Substitutions in a minibinder against an archaeal NUDIX hydrolase

The binder covers a surface formed by the target's C-terminal helix, which mixes hydrophobic and charged side chains, and by the strands and loop beside it. The target is a NUDIX hydrolase from unclassified Theionarchaea, and the binder is a helical protein of 93 residues.

Target sequence: MKSYRNGYMEAAVFLFYRNGSILIEHRPGPEGKETFIPNGTVEDKDKGTEEDYRIAAMKREALEEMNAKITKFEYLTEYKVEEPKIWFYCYMVTGWEGEIPLYTIEEGKRFADLEWINLKEYKTYFHFQSALHMCEKLIDYLKERERRFILLL

Starting binder sequence: EERREVSVEELLDYLDILDFDDEDTVERMFALIKKVLKKRAKESGLDEKIVKKIMKAMKEAVKKNKGDVQSTLRSQLEKLKRMSVEDLLAELQ

Modelled complex:
């Protein structure tokens, strides 16, 4: 059963990051192919353990869709879409086991094509405000971490 | 005035997010690792020479791994979470 919170469908976004690049998906949409960040719907089965259910959903979906067993991540941001009503919880993922495939499969068919892009070029690829927000938050986070790193010496 | 202490966990986080094709970033990371090793050697009553040996071994390991700073240093820092500087040196040799 899909999880809802205050009328919003809940979804976990797993923003894979490595060496300046992020993983994006090109998937079918109502007006042709659309670009987004890998994500999956939170389900009621993700609840009922000691782990945060949003983290449980992220780990389950990443394994199922991406063949990725997440080992290192941080909460980055969230974003509420009003139409359709979706509440995205976005995690930056920097460690995982498994080989991420070139495409996903749904119902026995190739569904989304996966591509690593340079984070700096995110505006060229994304048009949804949610994805733009998540990339901008990642960029801000990375700038702050670099600033802190320089100051350590 | 004392500088803020940096942990192995923080260094591992930086290895996952910073650009290690940048020479300045690499040099800063090695300098920070050296600081961590010096503190641990002092706490264990060990001669600072052990730090020099470990640093040399880590740099050679990076060369052996085709200059892959990120994966090489991650492996060594993960070991520092579980073992002493003496044990780490023994493993590197």
């Amino acid at each position: 059963m899909k999880s809802y919170r205050n009328g919003y469908m809940e979804a976990a976004v797993f923003l894979f990051y490595r060496n300046g690049s992020i993983l994006i998906e090109h998937r079918p949409g109502p007006e042709g192919k659309e670009t987004f960040i890998p994500n999956g719907t939170v389900e009621d089965k993700d609840k009922g353990t000691e782990e945060d259910y949003r983290i449980a959903a992220m780990k389950r979906e990443a394994l199922e869709e991406m063949n990725a067993k997440i080992t290192k991540f941080e909460y980055l941001t969230e974003y509420k879409v009003e139409e359709p009503k979706i509440w995205f919880y976005c995690y930056m993922v920097t460690g995982w086991e498994g080989e991420i495939p070139l495409y996903t499969i749904e119902e026995g068919k190739r569904f989304a094509d996966l591509e690593w892009i340079n984070l700096k070029e995110y505006k060229t690829y994304f048009h949804f405000q949610s994805a733009l927000h998540m990339c901008e938050k990642l960029i801000d986070y990375l700038k702050e971490r670099e600033r802190r790193f320089i100051l350590l010496l | 005035e004392e500088r803020r202490e940096v942990s192995v966990e923080e260094l591992l986080d930086y290895l996952d997010i910073l650009d290690f094709d940048d020479e300045d970033t690499v040099e800063r990371m090695f300098a920070l690792i050296k600081k961590v090793l010096k503190k641990r050697a002092k706490e264990s009553g060990l001669d600072e020479k052990i730090v020099k040996k470990i640093m040399k071994a880590m740099k050679e390991a990076v060369k052996k791994n085709k200059g892959d700073v990120q994966s090489t240093l991650r492996s060594q820092l993960e070991k520092l979470k579980r073992m002493s500087v003496e044990d780490l040196l023994a493993e590197l040799q």

Nothing here was measured: the structures and the effects on binding are all computed predictions. Each variant is made from the running best, initially the starting binder, and compared with it.

What does Y14I do in the binder's first helix? Computed binding goes down sharply. Binder Tyr14 lies against target Arg145, Phe149 and Leu152 and hydrogen-bonds to the Phe149 backbone, whereas the isoleucine variant cannot be placed reliably on the target. A short, branched side chain probably cannot span the same patch.

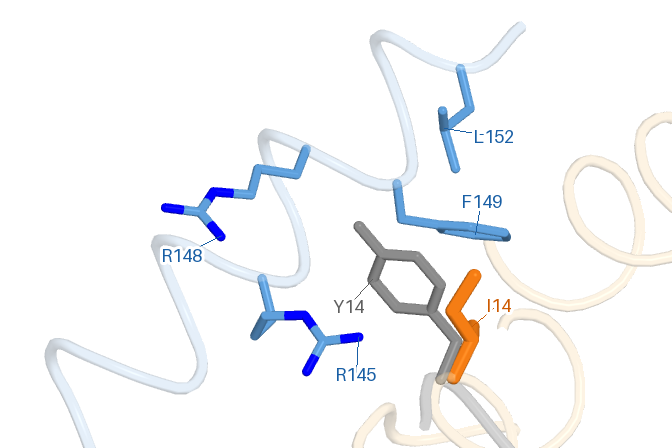
Y14I beside target Arg145, Arg148, Phe149 and Leu152, with the old side chain gray, the new one orange and target residues blue. Only one of the repeated predictions is pictured each time, with dashes for its possible hydrogen bonds; only those that persist from model to model count as bonds in the text.

How does L32F fare in the second helix? It is predicted to be very harmful. Binder Leu32 nestles against target Phe149, Leu152 and Leu153, and with phenylalanine no dependable complex emerges. Both residues are hydrophobic, so the ring's size or shape is the likely problem.

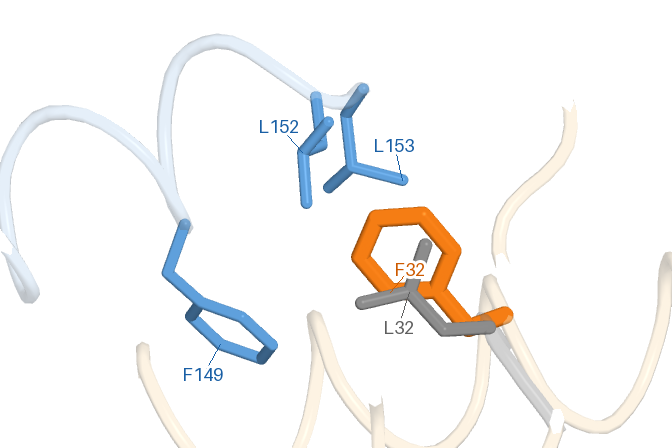
L32F beside target Phe149, Leu152 and Leu153.

What follows from L12M in the first helix? Computed binding stays about level, and the substitution is not kept. Either side chain only grazes target Lys72. Elsewhere, binder Asp13 is no longer near the like charge of target Glu74, with no evident benefit.

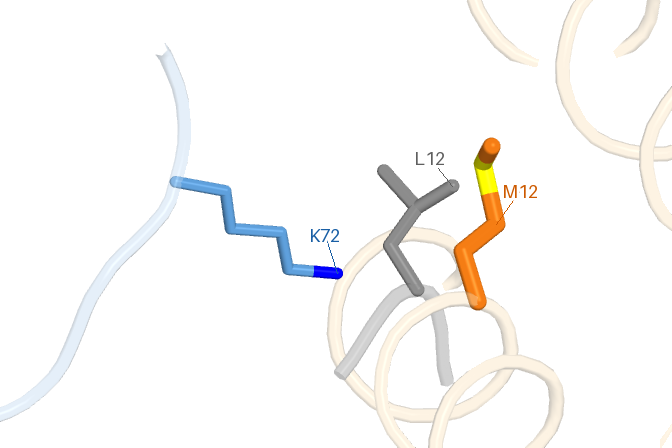
L12M beside target Lys72.

What about E1S, at the binder's N-terminus? The predicted effect is positive, and this variant becomes the running best. Neither residue holds a lasting contact with the target. Binder Asp13 again parts from target Glu74, but that also happened with L12M, so the contacts do not explain the gain.

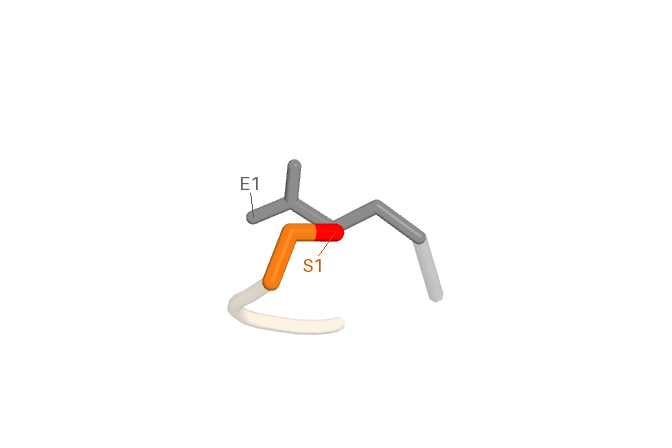
E1S, with the old binder laid onto the new pose and no target residue close enough to draw.

What happens when D13E and Y14A in the first helix join V69I in the fourth? Computed binding falls steeply. Previously, binder Asp13 forms a salt bridge with target Lys72, binder Tyr14 covers the target helix, and binder Val69 has no regular partner. Afterward, the binding arrangement is uncertain. Losing the tyrosine ring is a plausible cause, given Y14I, but the substitutions are not separated here.

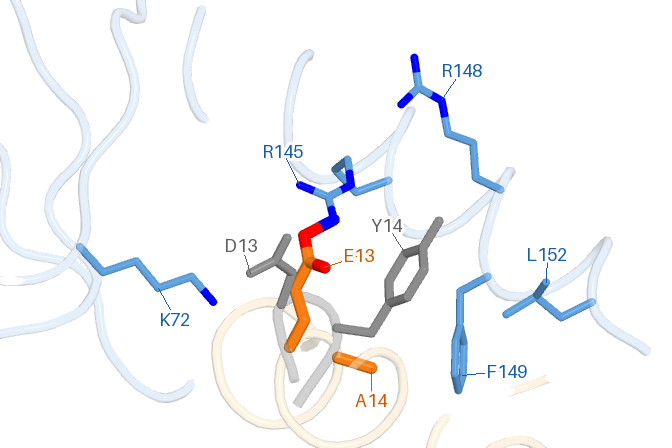
D13E and Y14A beside target Lys72, Arg145, Arg148, Phe149 and Leu152.

What does R4K do in the N-terminal loop? It is predicted to be harmless but no improvement, and is not retained. The positive charge remains, and neither side chain engages the target consistently.

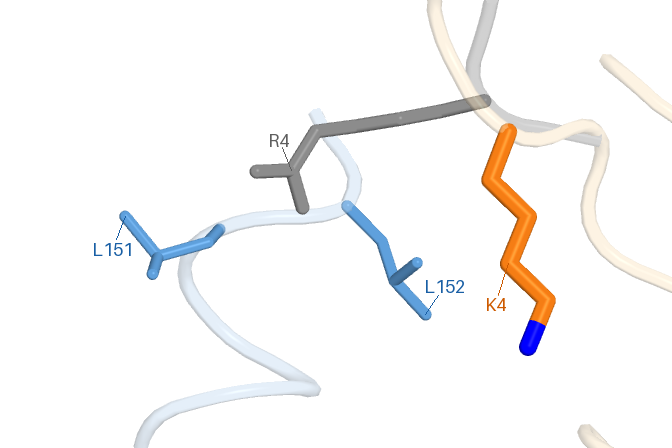
R4K beside target Leu151 and Leu152.

How does R4I in that loop fare with R28I and M29V in the second helix? The predicted effect is strongly negative. Binder Arg28 rests on target Phe149, Ile150 and Leu153 and hydrogen-bonds to the Ile150 backbone; isoleucine loses both links to Ile150. Binder Val29 still meets target Phe149, and position 4 remains unengaged. Binder Leu18 and Ala31 lose target Glu146 and Leu153, respectively, although binder Phe20 gains a backbone hydrogen bond to target Asn19. Two β-branched residues may suit this helix and its packing poorly, but no single substitution can be blamed.

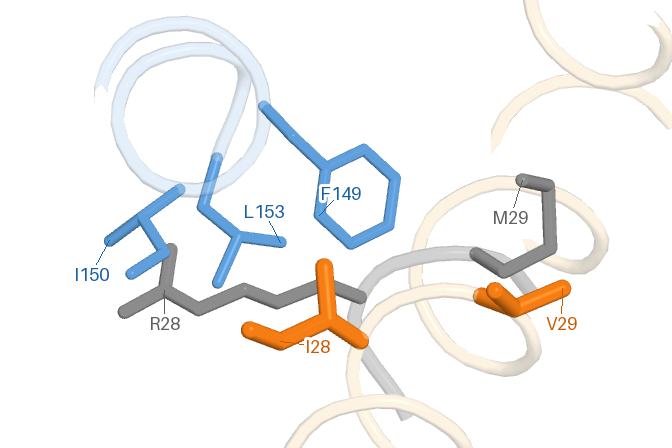
R28I and M29V beside target Phe149, Ile150 and Leu153.

What comes of L18E, in the loop after the first helix? Computed binding drops a long way. Binder Leu18 touches target Glu146 and Phe149, while the glutamate variant finds no convincing placement. An acid here would probably sacrifice hydrophobic contact with the ring and repel Glu146.

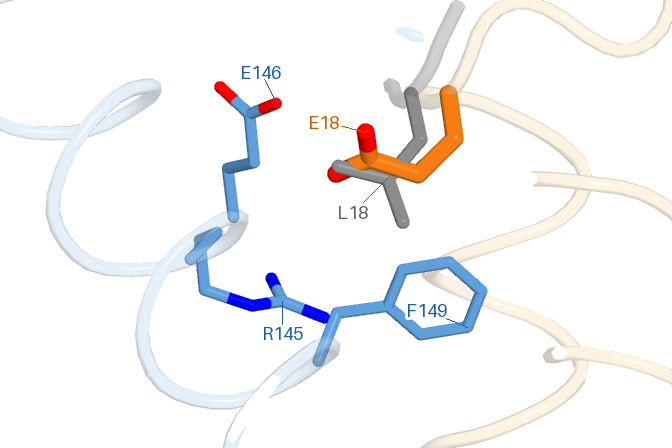
L18E beside target Arg145, Glu146 and Phe149.

What is the effect of Q70Y in the fourth helix? Computed binding goes up, and Q70Y joins E1S in the running best. Binder Gln70 only brushes target Asn19, whereas tyrosine lies against both Arg18 and Asn19. Binder Tyr14 also gains target Arg148, binder Ile17 gains target Met92, and the binder's Leu18 backbone hydrogen-bonds to target Tyr17. The broad ring may help seat the whole interface.

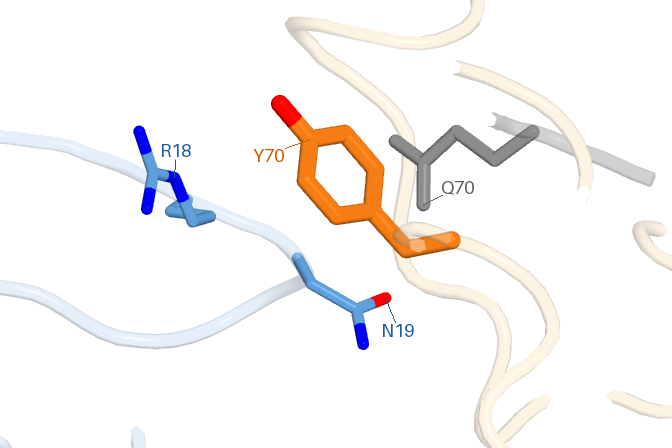
Q70Y beside target Arg18 and Asn19.

What do I17L in the first helix, D21N in the following loop and F30L in the second helix do together? They are predicted to be helpful, and all are carried forward. Binder Leu17 keeps isoleucine's contacts with target Met92, Leu142 and Arg145, but loses the backbone hydrogen bond to target Tyr17. Binder Asn21, unlike the aspartate, hydrogen-bonds to the backbone of target Asn19, a residue that binder Asp19 now touches too. Position 30 has no stable target contact either way. An amide can donate a hydrogen bond where a carboxylate cannot, which may contribute, but the gain belongs to the set.

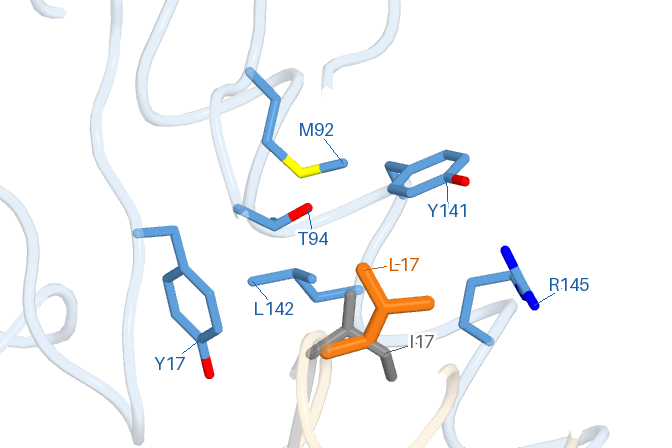
I17L beside target Tyr17, Met92, Thr94, Tyr141, Leu142 and Arg145.

What does D13E do alone? The predicted effect is neutral, so aspartate stays. Both acids form the salt bridge from the first helix to target Lys72, suggesting that this pairing tolerates extra length.

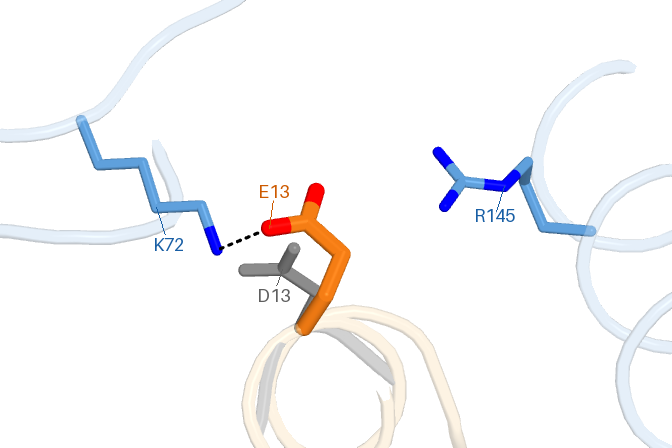
D13E beside target Lys72 and Arg145.

How does T25Q fare in the second helix? It is predicted to be harmful. Binder Thr25 skims target Glu146 and Phe149, while glutamine skims only Glu146. Binder Tyr14 loses target Arg148 and Leu152, and binder Leu18 loses target Glu146. New contacts, from binder Glu10 to target Phe149 and from binder Leu17 to target Tyr17 and Tyr141, apparently fail to compensate, so the cost may lie in shifted packing nearby.

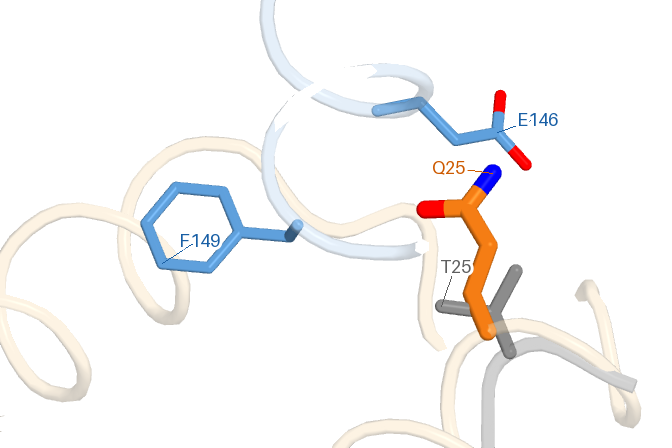
T25Q beside target Glu146 and Phe149.

What happens with Y14A by itself? Computed binding goes down. Binder Tyr14 reaches target Arg148, Phe149 and Leu152, but alanine reaches only Phe149, again suggesting that the ring's breadth matters. The penalty is smaller than for Y14I, although the running best has changed, so the two replacements cannot be compared directly.

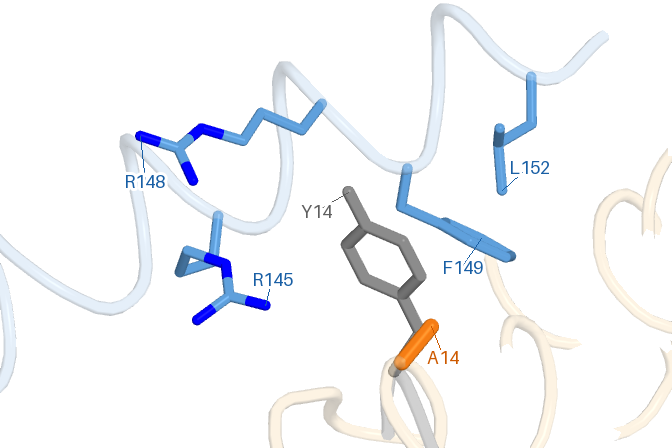
Y14A beside target Arg145, Arg148, Phe149 and Leu152.

What results from F20M in the loop, combined with T25Q and R28L in the second helix? Computed binding is essentially unchanged, and none is kept. Binder Met20 preserves the backbone hydrogen bond to target Asn19. Binder Gln25 now presses against target Glu146 and hydrogen-bonds to it, while binder Leu28 holds target Phe149 and Ile150 but loses Leu153. Since T25Q alone is unfavorable, its companions seem to offset its cost.

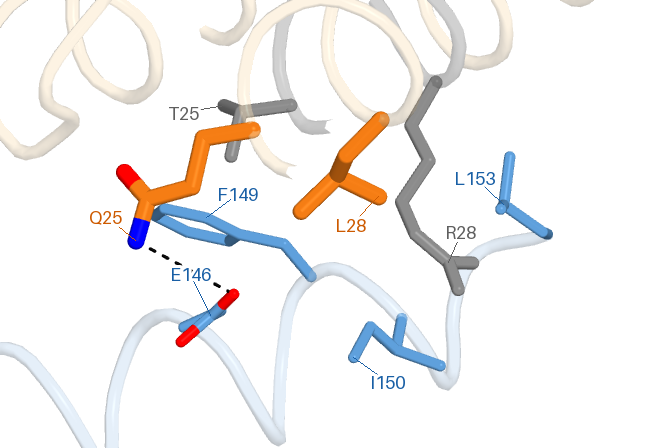
R28L and T25Q beside target Glu146, Phe149, Ile150 and Leu153.

What about R3K in the N-terminal loop? It is predicted to be harmless, with no gain, and the running best stands. Binder Arg3 hydrogen-bonds to the backbones of target Leu152 and Leu153 in the starting design, but has no persistent contact by this stage. Lysine makes only glancing contact with Leu153, so little appears to be at stake.

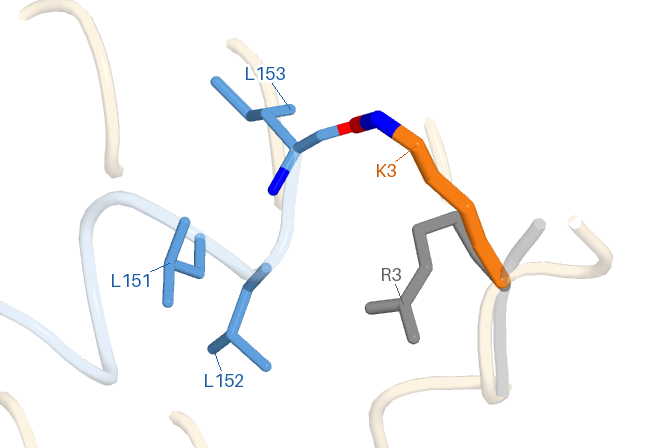
R3K beside target Leu151, Leu152 and Leu153.

How does F20M fare alone? Computed binding holds roughly steady, and phenylalanine stays. Binder position 20 hydrogen-bonds to target Asn19 through its backbone, which methionine does too.

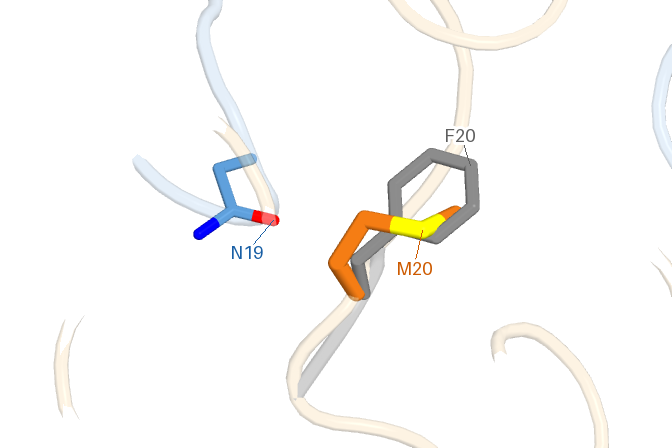
F20M beside target Asn19.

What does F20N do at the same position? The predicted effect is negative. Binder Asn20 keeps the backbone bond and adds a side-chain hydrogen bond to target Asn19. However, binder Asn21 loses its own bond to that residue, and binder Tyr70 loses target Arg18, even as binder Leu17 and Arg28 gain hydrogen bonds. A small polar residue may support the loop less well than phenylalanine or methionine.

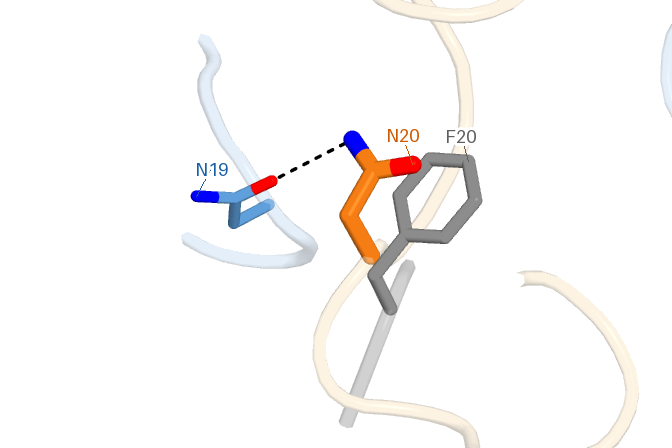
F20N beside target Asn19.

The best design overall carries E1S, I17L, D21N, F30L and Q70Y. It is predicted to bind far better than the starting binder, and its interface is modelled with confidence.

Final binder sequence: SERREVSVEELLDYLDLLDFNDEDTVERMLALIKKVLKKRAKESGLDEKIVKKIMKAMKEAVKKNKGDVYSTLRSQLEKLKRMSVEDLLAELQ

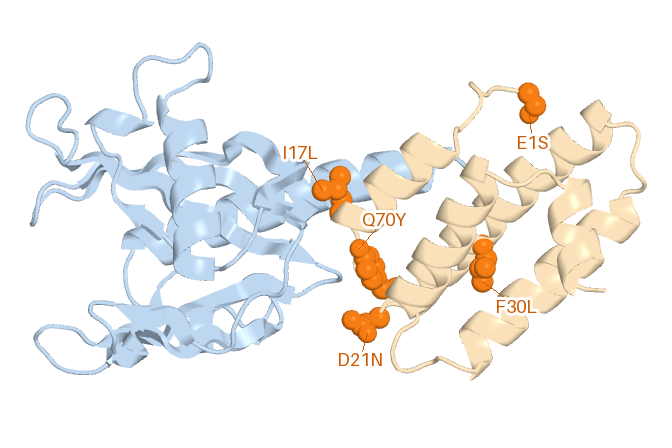
The whole final complex, with the target pale blue, the binder pale orange and side chains that differ from the start as orange spheres.

The predictions favor a binder that surrounds target Phe149 and its helical neighbors with well-fitted nonpolar surface: tyrosine at binder position 14 and leucines at 18 and 32, supported by Arg28 and Met29. Leucine at 28 is tolerated in one combination. Beside this patch, binder Leu17 covers target Met92, Leu142 and Arg145, while Asp16 and either acid at 13 pair with target Lys72. Around target Arg18 and Asn19, the predictions favor tyrosine at binder position 70, a large hydrophobic residue at 20, and Asn21 in company with Leu17 and Leu30. Serine is preferred to glutamate at position 1, for no clear structural reason.

They disfavor shrinking binder Tyr14, putting an acid at 18, a ring at 32 or asparagine at 20, introducing Gln25 alone, and combining β-branched residues at 4, 28 and 29. An added hydrogen bond does not ensure better predicted binding when neighboring contacts are lost along with it.